# Mutating a nanobody against a DUF1653 protein

The target is a DUF1653 domain-containing protein, possibly a single domain of it. The site is a largely hydrophobic stretch of strands, bordered by loops and acidic side chains. All structures and verdicts here come from computation, not from measured affinities.

Target: MSDVPQPGTMWRHYNGKQYEVLAIANIASENPRYPVTVIYVGDNGNIWTRDASDWHRSMTLIEDRKCN

Starting nanobody: QVQLQESGGGLVAAGGSLRLSCAASGNGYSVIYMGWYRQAPGKERELVASINDYGRIRYADSVKGRFTISRDNAKNTVYLAMASLKPEDTAVYYCAALFLPRGGGGGGPDEYYLYWGQGTQVTVSS

In silico complex, binder last:
């Protein structure tokens, strides 16, 4: 799966923890030195990064509707 | 350089209300995520409420229906209106924000982390 998760969406890791996608770095990059990178945050406020190509290995979208 | 300034904490009786505010400043940066986290003694820090530029507002289950987050985009300021306060809401409340350089994109990812305010104590007496 090569889909890049959208900022503002919620995802569940298979370990049970949930994360919010905050931003996507390098969204237009075709340069392997600058891979498309997901910036996300856990419920304790710790920020993580991950190559977008690795996102769907462990993350499942939590279906949610926007509020305002 | 970036800064976050919280205000509005204090002591309040159970059932009462408080309004927290947090102003973010940083020339040359956009703020794309702001939120409130809280930490009580001996507990992990936990999300209370957050708001981002993409339309998502989140609340912890324990505060839904009682707390409301809002943002004044012109001032990069978020507010947390807290109502029906309970003793278990007692904690230090921290403002957090993600700052991104204007223009975004390119470069290394190790510049992404939340900036944290100094914290403001909220104490709810029974």
């Amino acid at each position: 799966m090569s889909d890049v998760p959208q900022p503002g969406t919620m995802w569940r890791h298979y370990n049970g923890k949930q994360y919010e996608v905050l931003a996507i770095a390098n969204i237009a990059s075709e340069n392997p030195r600058y891979p498309v990178t997901v910036i996300y945050v856990g419920d304790n406020g710790n920020i993580w990064t991950r190559d977008a190509s690795d996102w769907h290995r462990s993350m499942t979208l939590i279906e949610d509707r926007k509020c305002n | 350089q970036v800064q976050l300034q919280e205000s509005g904490g204090g002591l309040v009786a159970a059932g009462g209300s408080l309004r927290l505010s947090c102003a973010a400043s940083g020339n040359g940066y956009s703020v794309i995520y702001m939120g409130w986290y809280r930490q009580a003694p001996g507990k992990e820090r936990e999300l209370v409420a957050s708001i981002n530029d993409y339309g998502r507002i989140r609340y912890a289950d324990s505060v839904k229906g009682r707390f409301t987050i809002s943002r004044d985009n012109a001032k990069n300021t978020v507010y947390l209106a807290m109502a029906s306060l309970k003793p278990e809401d007692t904690a230090v409340y921290y403002c957090a924000a993600l700052f991104l350089p204007r223009g975004g994109g390119g470069g290394g990812p190790d510049e992404y982390y939340l900036y944290w305010g100094q914290g403001t104590q909220v104490t709810v007496s029974s």

Numbering is sequential along each chain, rather than following an antibody scheme. Initially, binder Y33 and L98 rest on target L22, while binder R58 forms salt bridges with target E20 and D43. Each step mutates the best design so far, the parent sequence.

## Step 1: G107S

What does G107S do in CDR3? It outperforms the starting design in silico and is kept. The glycine grazes target N26, and serine also brushes A25. Binder L47 gains contact with target D43, while binder Y112 leaves target A25. Serine may restrain this glycine-rich loop.

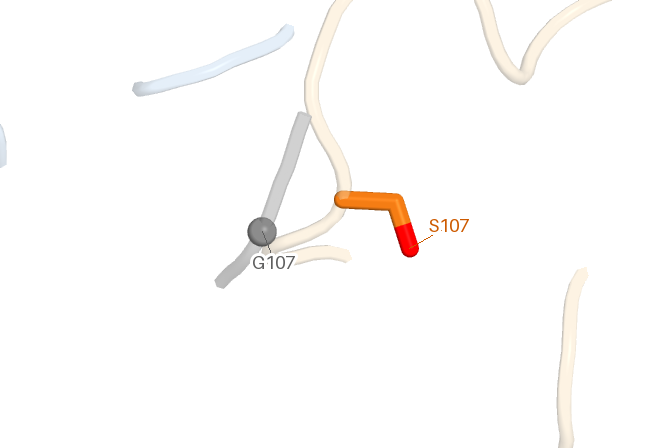
G107S, with the old binder overlaid on the new pose; close-ups show old side chains gray, new ones orange and target residues blue, though none is near enough here. These views use one predicted model apiece and draw its polar contacts as dashes; a bond that most other predictions lack is treated as absent in the text.

## Step 2: I32L

How does I32L fare in CDR1? It underperforms in silico and is dropped. Isoleucine only skims target L22, yet its isomer leaves no reliable pose. So light a contact hardly explains the loss.

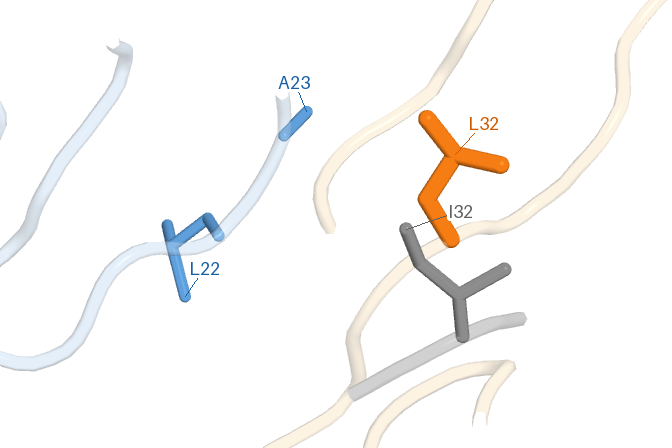
I32L beside target L22 and A23.

## Step 3: P101R

What follows from P101R in CDR3? It is predicted to be advantageous and joins the parent sequence. Neither residue holds a lasting target contact, but the pose moves. Binder R102 now hydrogen-bonds to the backbone of target I24, and binder P109 and D110 meet target Y34 and A25. Binder N52 loses its hydrogen bond to target E20. Removing proline may let the loop settle differently.

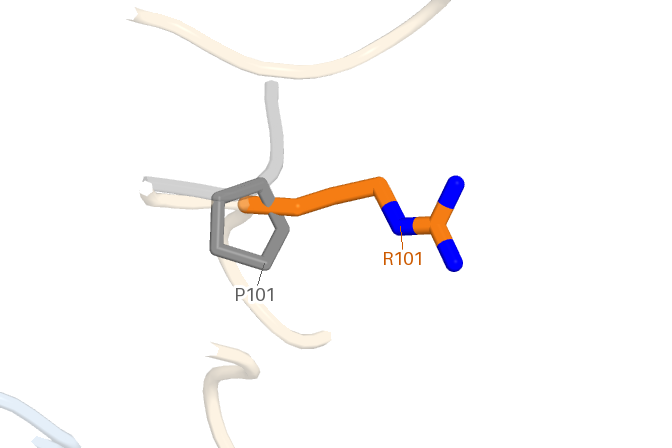
P101R, with the old binder overlaid on the new pose.

## Step 4: R102L+P109I

And R102L+P109I, both in CDR3? The pair is predicted to be severely damaging and is discarded. Arginine bonded to the backbone of target I24, which leucine's side chain cannot do, and proline lay against target Y34. No dependable pose remains, and either mutation could be responsible.

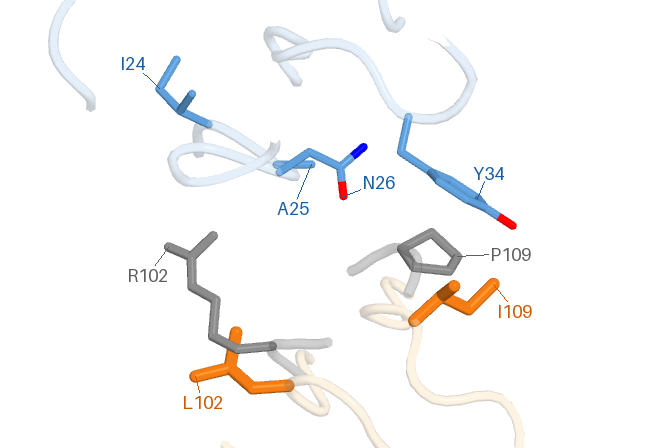
R102L+P109I near target I24, A25, N26 and Y34.

## Step 5: D110G

What happens with D110G in CDR3? It is predicted to be tolerated, but without a gain it is not kept. Aspartate touched target A25 and hydrogen-bonded with N26, while glycine has no stable contact. The pose shifts, bringing binder Y33 onto target I47, and such new contacts may compensate.

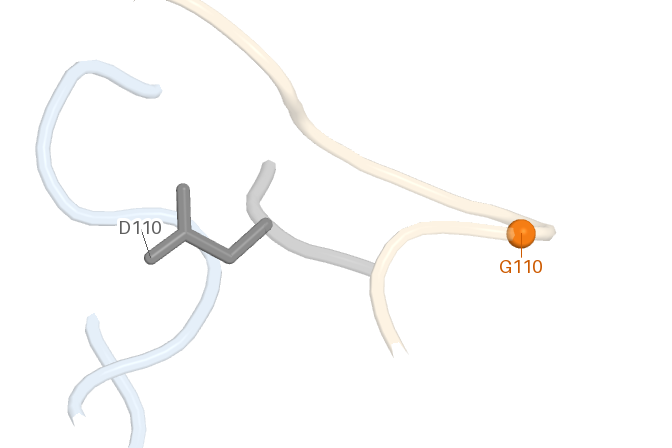
D110G, with the old binder overlaid on the new pose.

## Step 6: L98K

What about L98K in CDR3? It underperforms badly in silico, so leucine stays. Leucine rested on target L22, and with lysine no pose is trustworthy. Burying a charge in this hydrophobic patch is probably costly.

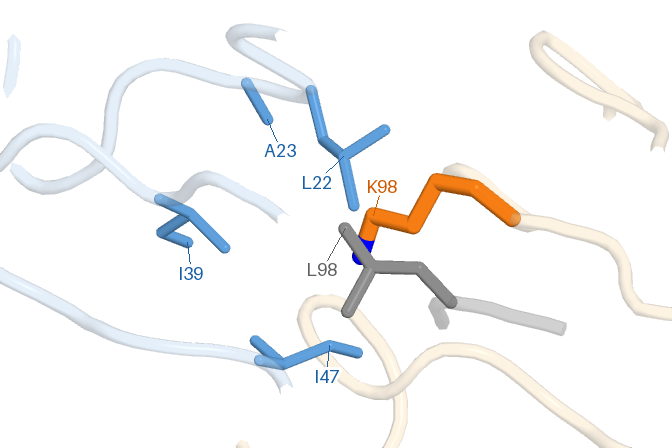
L98K among target L22, A23, I39 and I47.

## Step 7: Y29R+Y54A

Where does Y29R+Y54A lead? The pair outperforms the parent sequence in silico, and both mutations carry forward. CDR1 position 29 has no persistent contact before or after, while alanine in CDR2 gives up tyrosine's contact with target P7. The contacts do not explain the gain, and neither mutation can be credited alone.

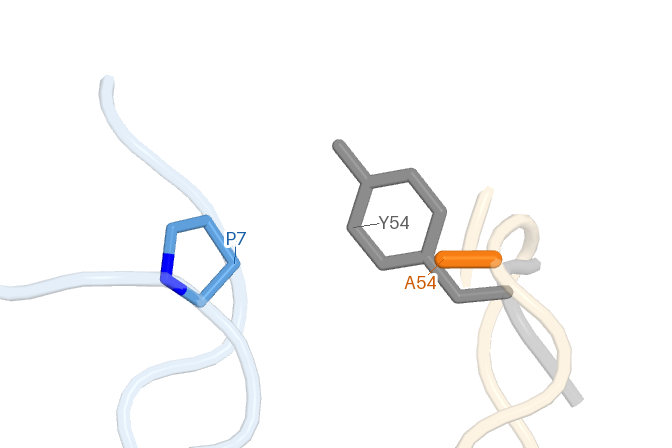
Y54A beside target P7.

## Step 8: D110K

How is D110K received in CDR3? It is predicted to be very damaging and is rejected. Aspartate lay against target A25 and N26, hydrogen-bonding with the latter, whereas lysine yields no reliable pose. Since glycine was tolerated, lysine's length or positive charge is a likelier cause than the missing aspartate.

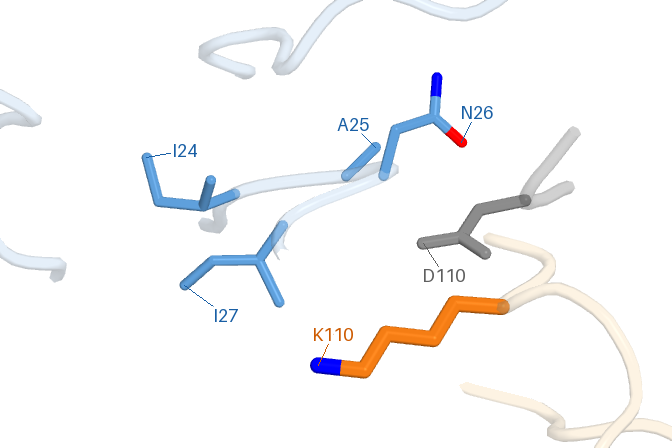
D110K near target I24, A25, N26 and I27.

## Step 9: Y33I+P109I

What comes of Y33I+P109I, in CDR1 and CDR3? It underperforms by a wide margin in silico and is set aside. The tyrosine covered target L22 and the proline met target Y34, and now the complex cannot be placed with confidence. Both losing pairs so far contain P109I, but it is never tested alone.

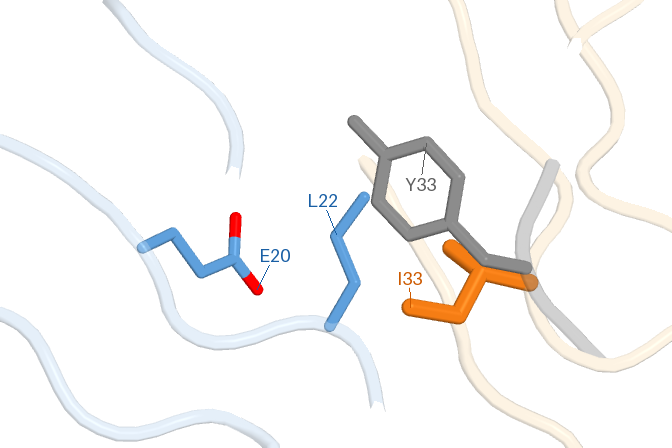
Y33I beside target E20 and L22.

## Step 10: Y33V+G106Y

How does Y33V+G106Y compare? It is predicted to be damaging, so the parent sequence stands. Valine in CDR1 still reaches target L22, and CDR3 position 106 stays without a firm contact, but binder Y112 loses target A25. A smaller residue 33 or a bulkier residue 106 could be the cause.

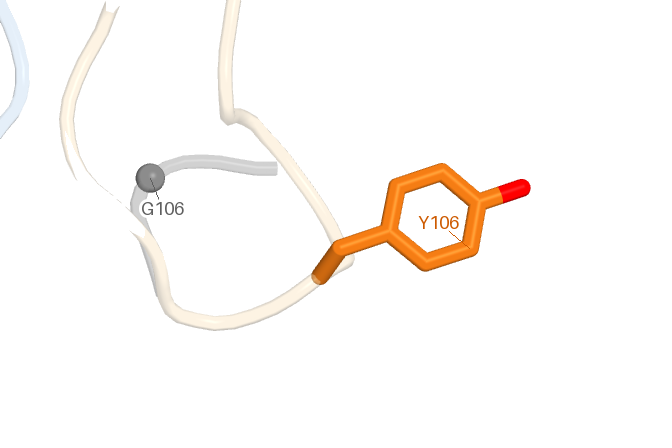
G106Y, with the old binder overlaid on the new pose.

## Step 11: N52S

What does N52S bring to CDR2? It outperforms the parent sequence in silico and is adopted. Asparagine by now only brushes target P7 and G8, whereas serine hydrogen-bonds to target E20, a natural partner for a hydroxyl.

The pose also shifts. Binder Y33 gains target V41 and I47, and framework Y37 bonds to the backbone of target G45, while framework R45 releases target N44 and N46. A similar shift brought no net gain with D110G, so the serine's bond may be what matters.

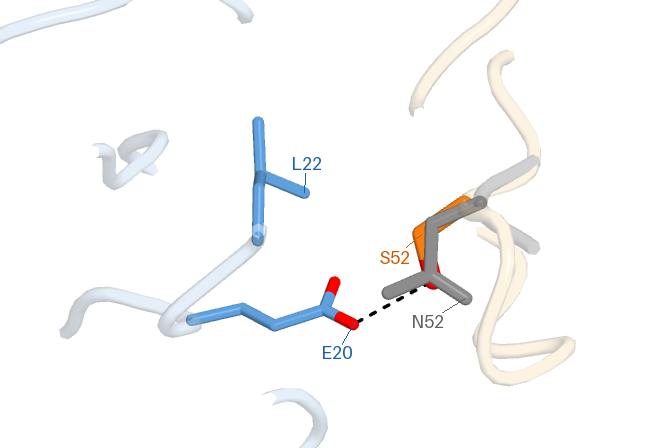
N52S near target E20 and L22, with the old binder overlaid on the new pose.

## Step 12: F99L+G106P

What is the effect of F99L+G106P in CDR3? The pair is predicted to be neutral and is not retained. Neither position engages the target steadily before or after, which may explain the indifference.

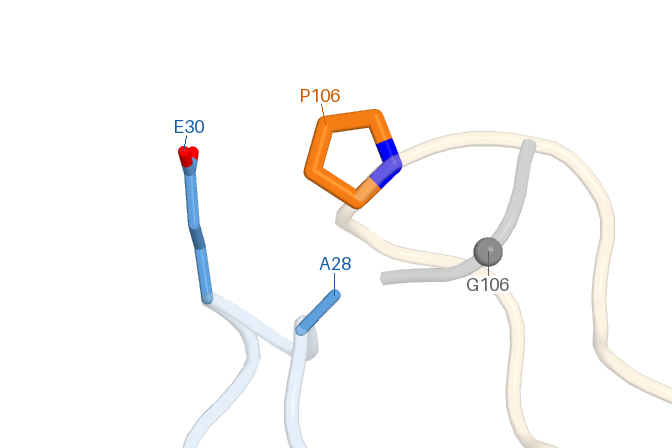
G106P near target A28 and E30, with the old binder overlaid on the new pose.

## Step 13: R56K

What does R56K do in CDR2? It underperforms sharply in silico, and arginine remains. Arginine lay against target M10 and E20, while lysine touches target G8 and forms a salt bridge with D64. Binder Y33 loses target V41 and I47, and the framework returns to its earlier contacts. Charge alone seems insufficient, and arginine's broad, flat tip may help hold the pose.

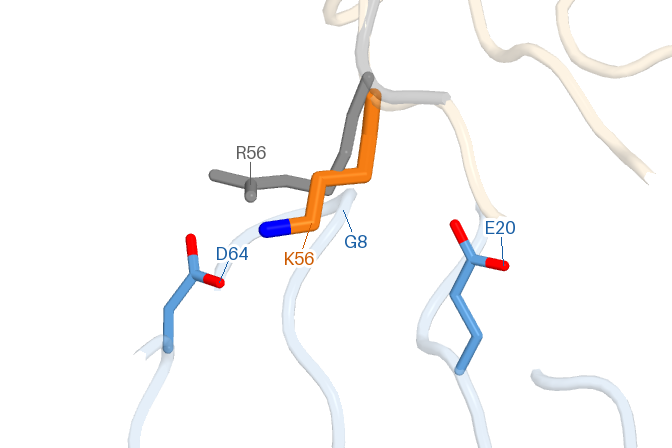
R56K near target G8, E20 and D64, with the old binder overlaid on the new pose.

## Step 14: P109T

And P109T in CDR3? It is predicted to be tolerated, with no gain, so proline stays. Threonine meets target Y34 just as proline does, suggesting that this contact does not require proline's ring.

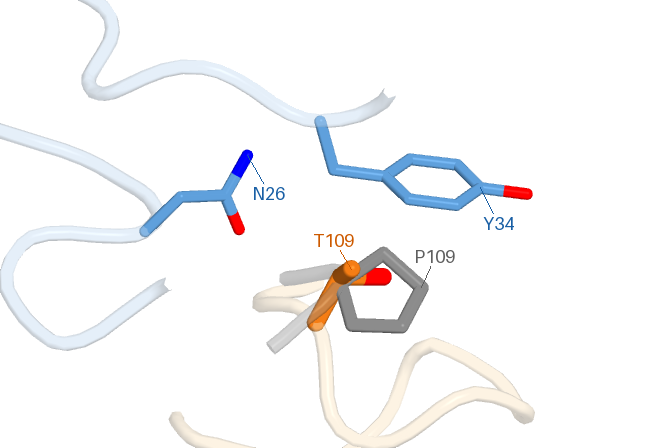
P109T beside target N26 and Y34.

## Step 15: I32L

How does I32L fare in the current parent sequence? It performs about equally in silico and is not kept. Both isomers sit against target A23, and binder R58 adds packing with target D43. This CDR1 mutation underperformed earlier, so its effect appears to depend on the surrounding sequence and pose.

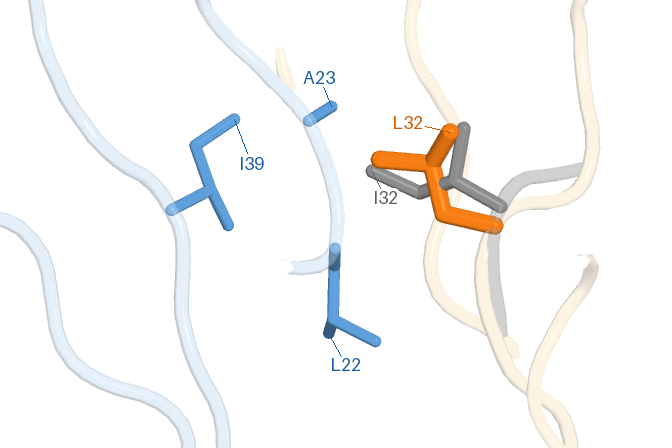
I32L near target L22, A23 and I39.

## Step 16: Y112L

What results from Y112L in CDR3? It is predicted to make little difference, and tyrosine stays. Tyrosine spans target A25, I39 and T49, while leucine reaches only I39. Binder L114 loses target I47, but binder I32 and L100 close in on target I39, perhaps making up the loss.

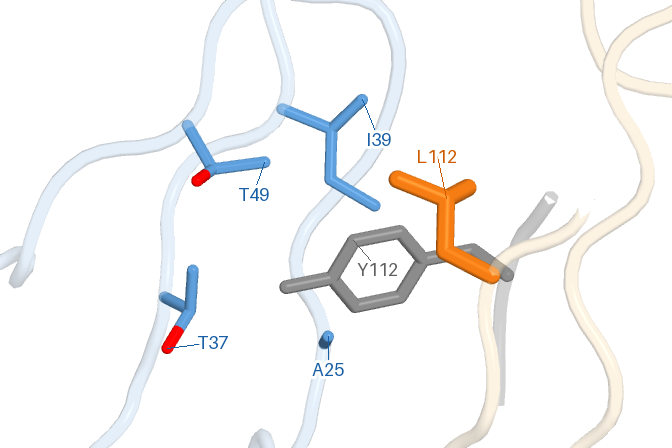
Y112L near target A25, T37, I39 and T49.

## What this target wants from a binder

The best design comes from step 11 and carries Y29R+N52S+Y54A+P101R+G107S. It far outperforms the start in silico, with a confidently predicted interface.

Final nanobody: QVQLQESGGGLVAAGGSLRLSCAASGNGRSVIYMGWYRQAPGKERELVASISDAGRIRYADSVKGRFTISRDNAKNTVYLAMASLKPEDTAVYYCAALFLRRGGGGSGPDEYYLYWGQGTQVTVSS

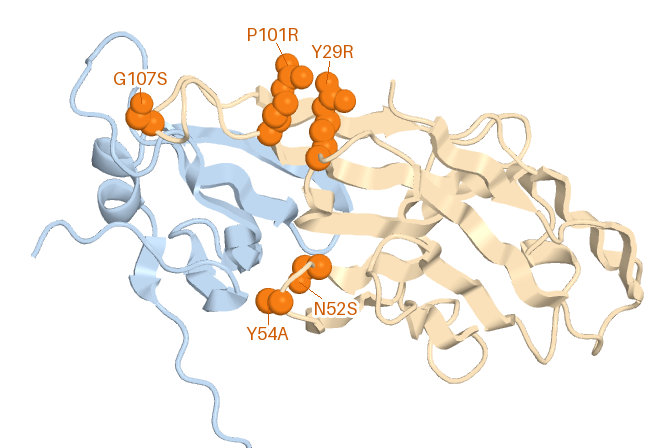
The final complex, with the target pale blue, the binder pale orange and the mutated side chains as orange spheres.

The predictions favor hydrophobic cover for the strands: binder Y33 over target L22, V41 and I47, binder L98 and L114 on I47, and tyrosine or leucine at binder 112 on I39. At the acidic edge, they favor a small hydroxyl at binder 52 and arginine at 56 beside target E20, with binder R58 bridging target E20 and D43.

Framework Y37 and CDR3 R102 bond to the target's backbone, and proline or threonine at binder 109 suits target Y34. Binder R101 and S107 appear to help indirectly.

The predictions argue against lysine at binder 56, 98 or 110. Shrinking binder Y33, replacing R102 or placing isoleucine at 109 also looks risky, although those mutations are tested only in pairs.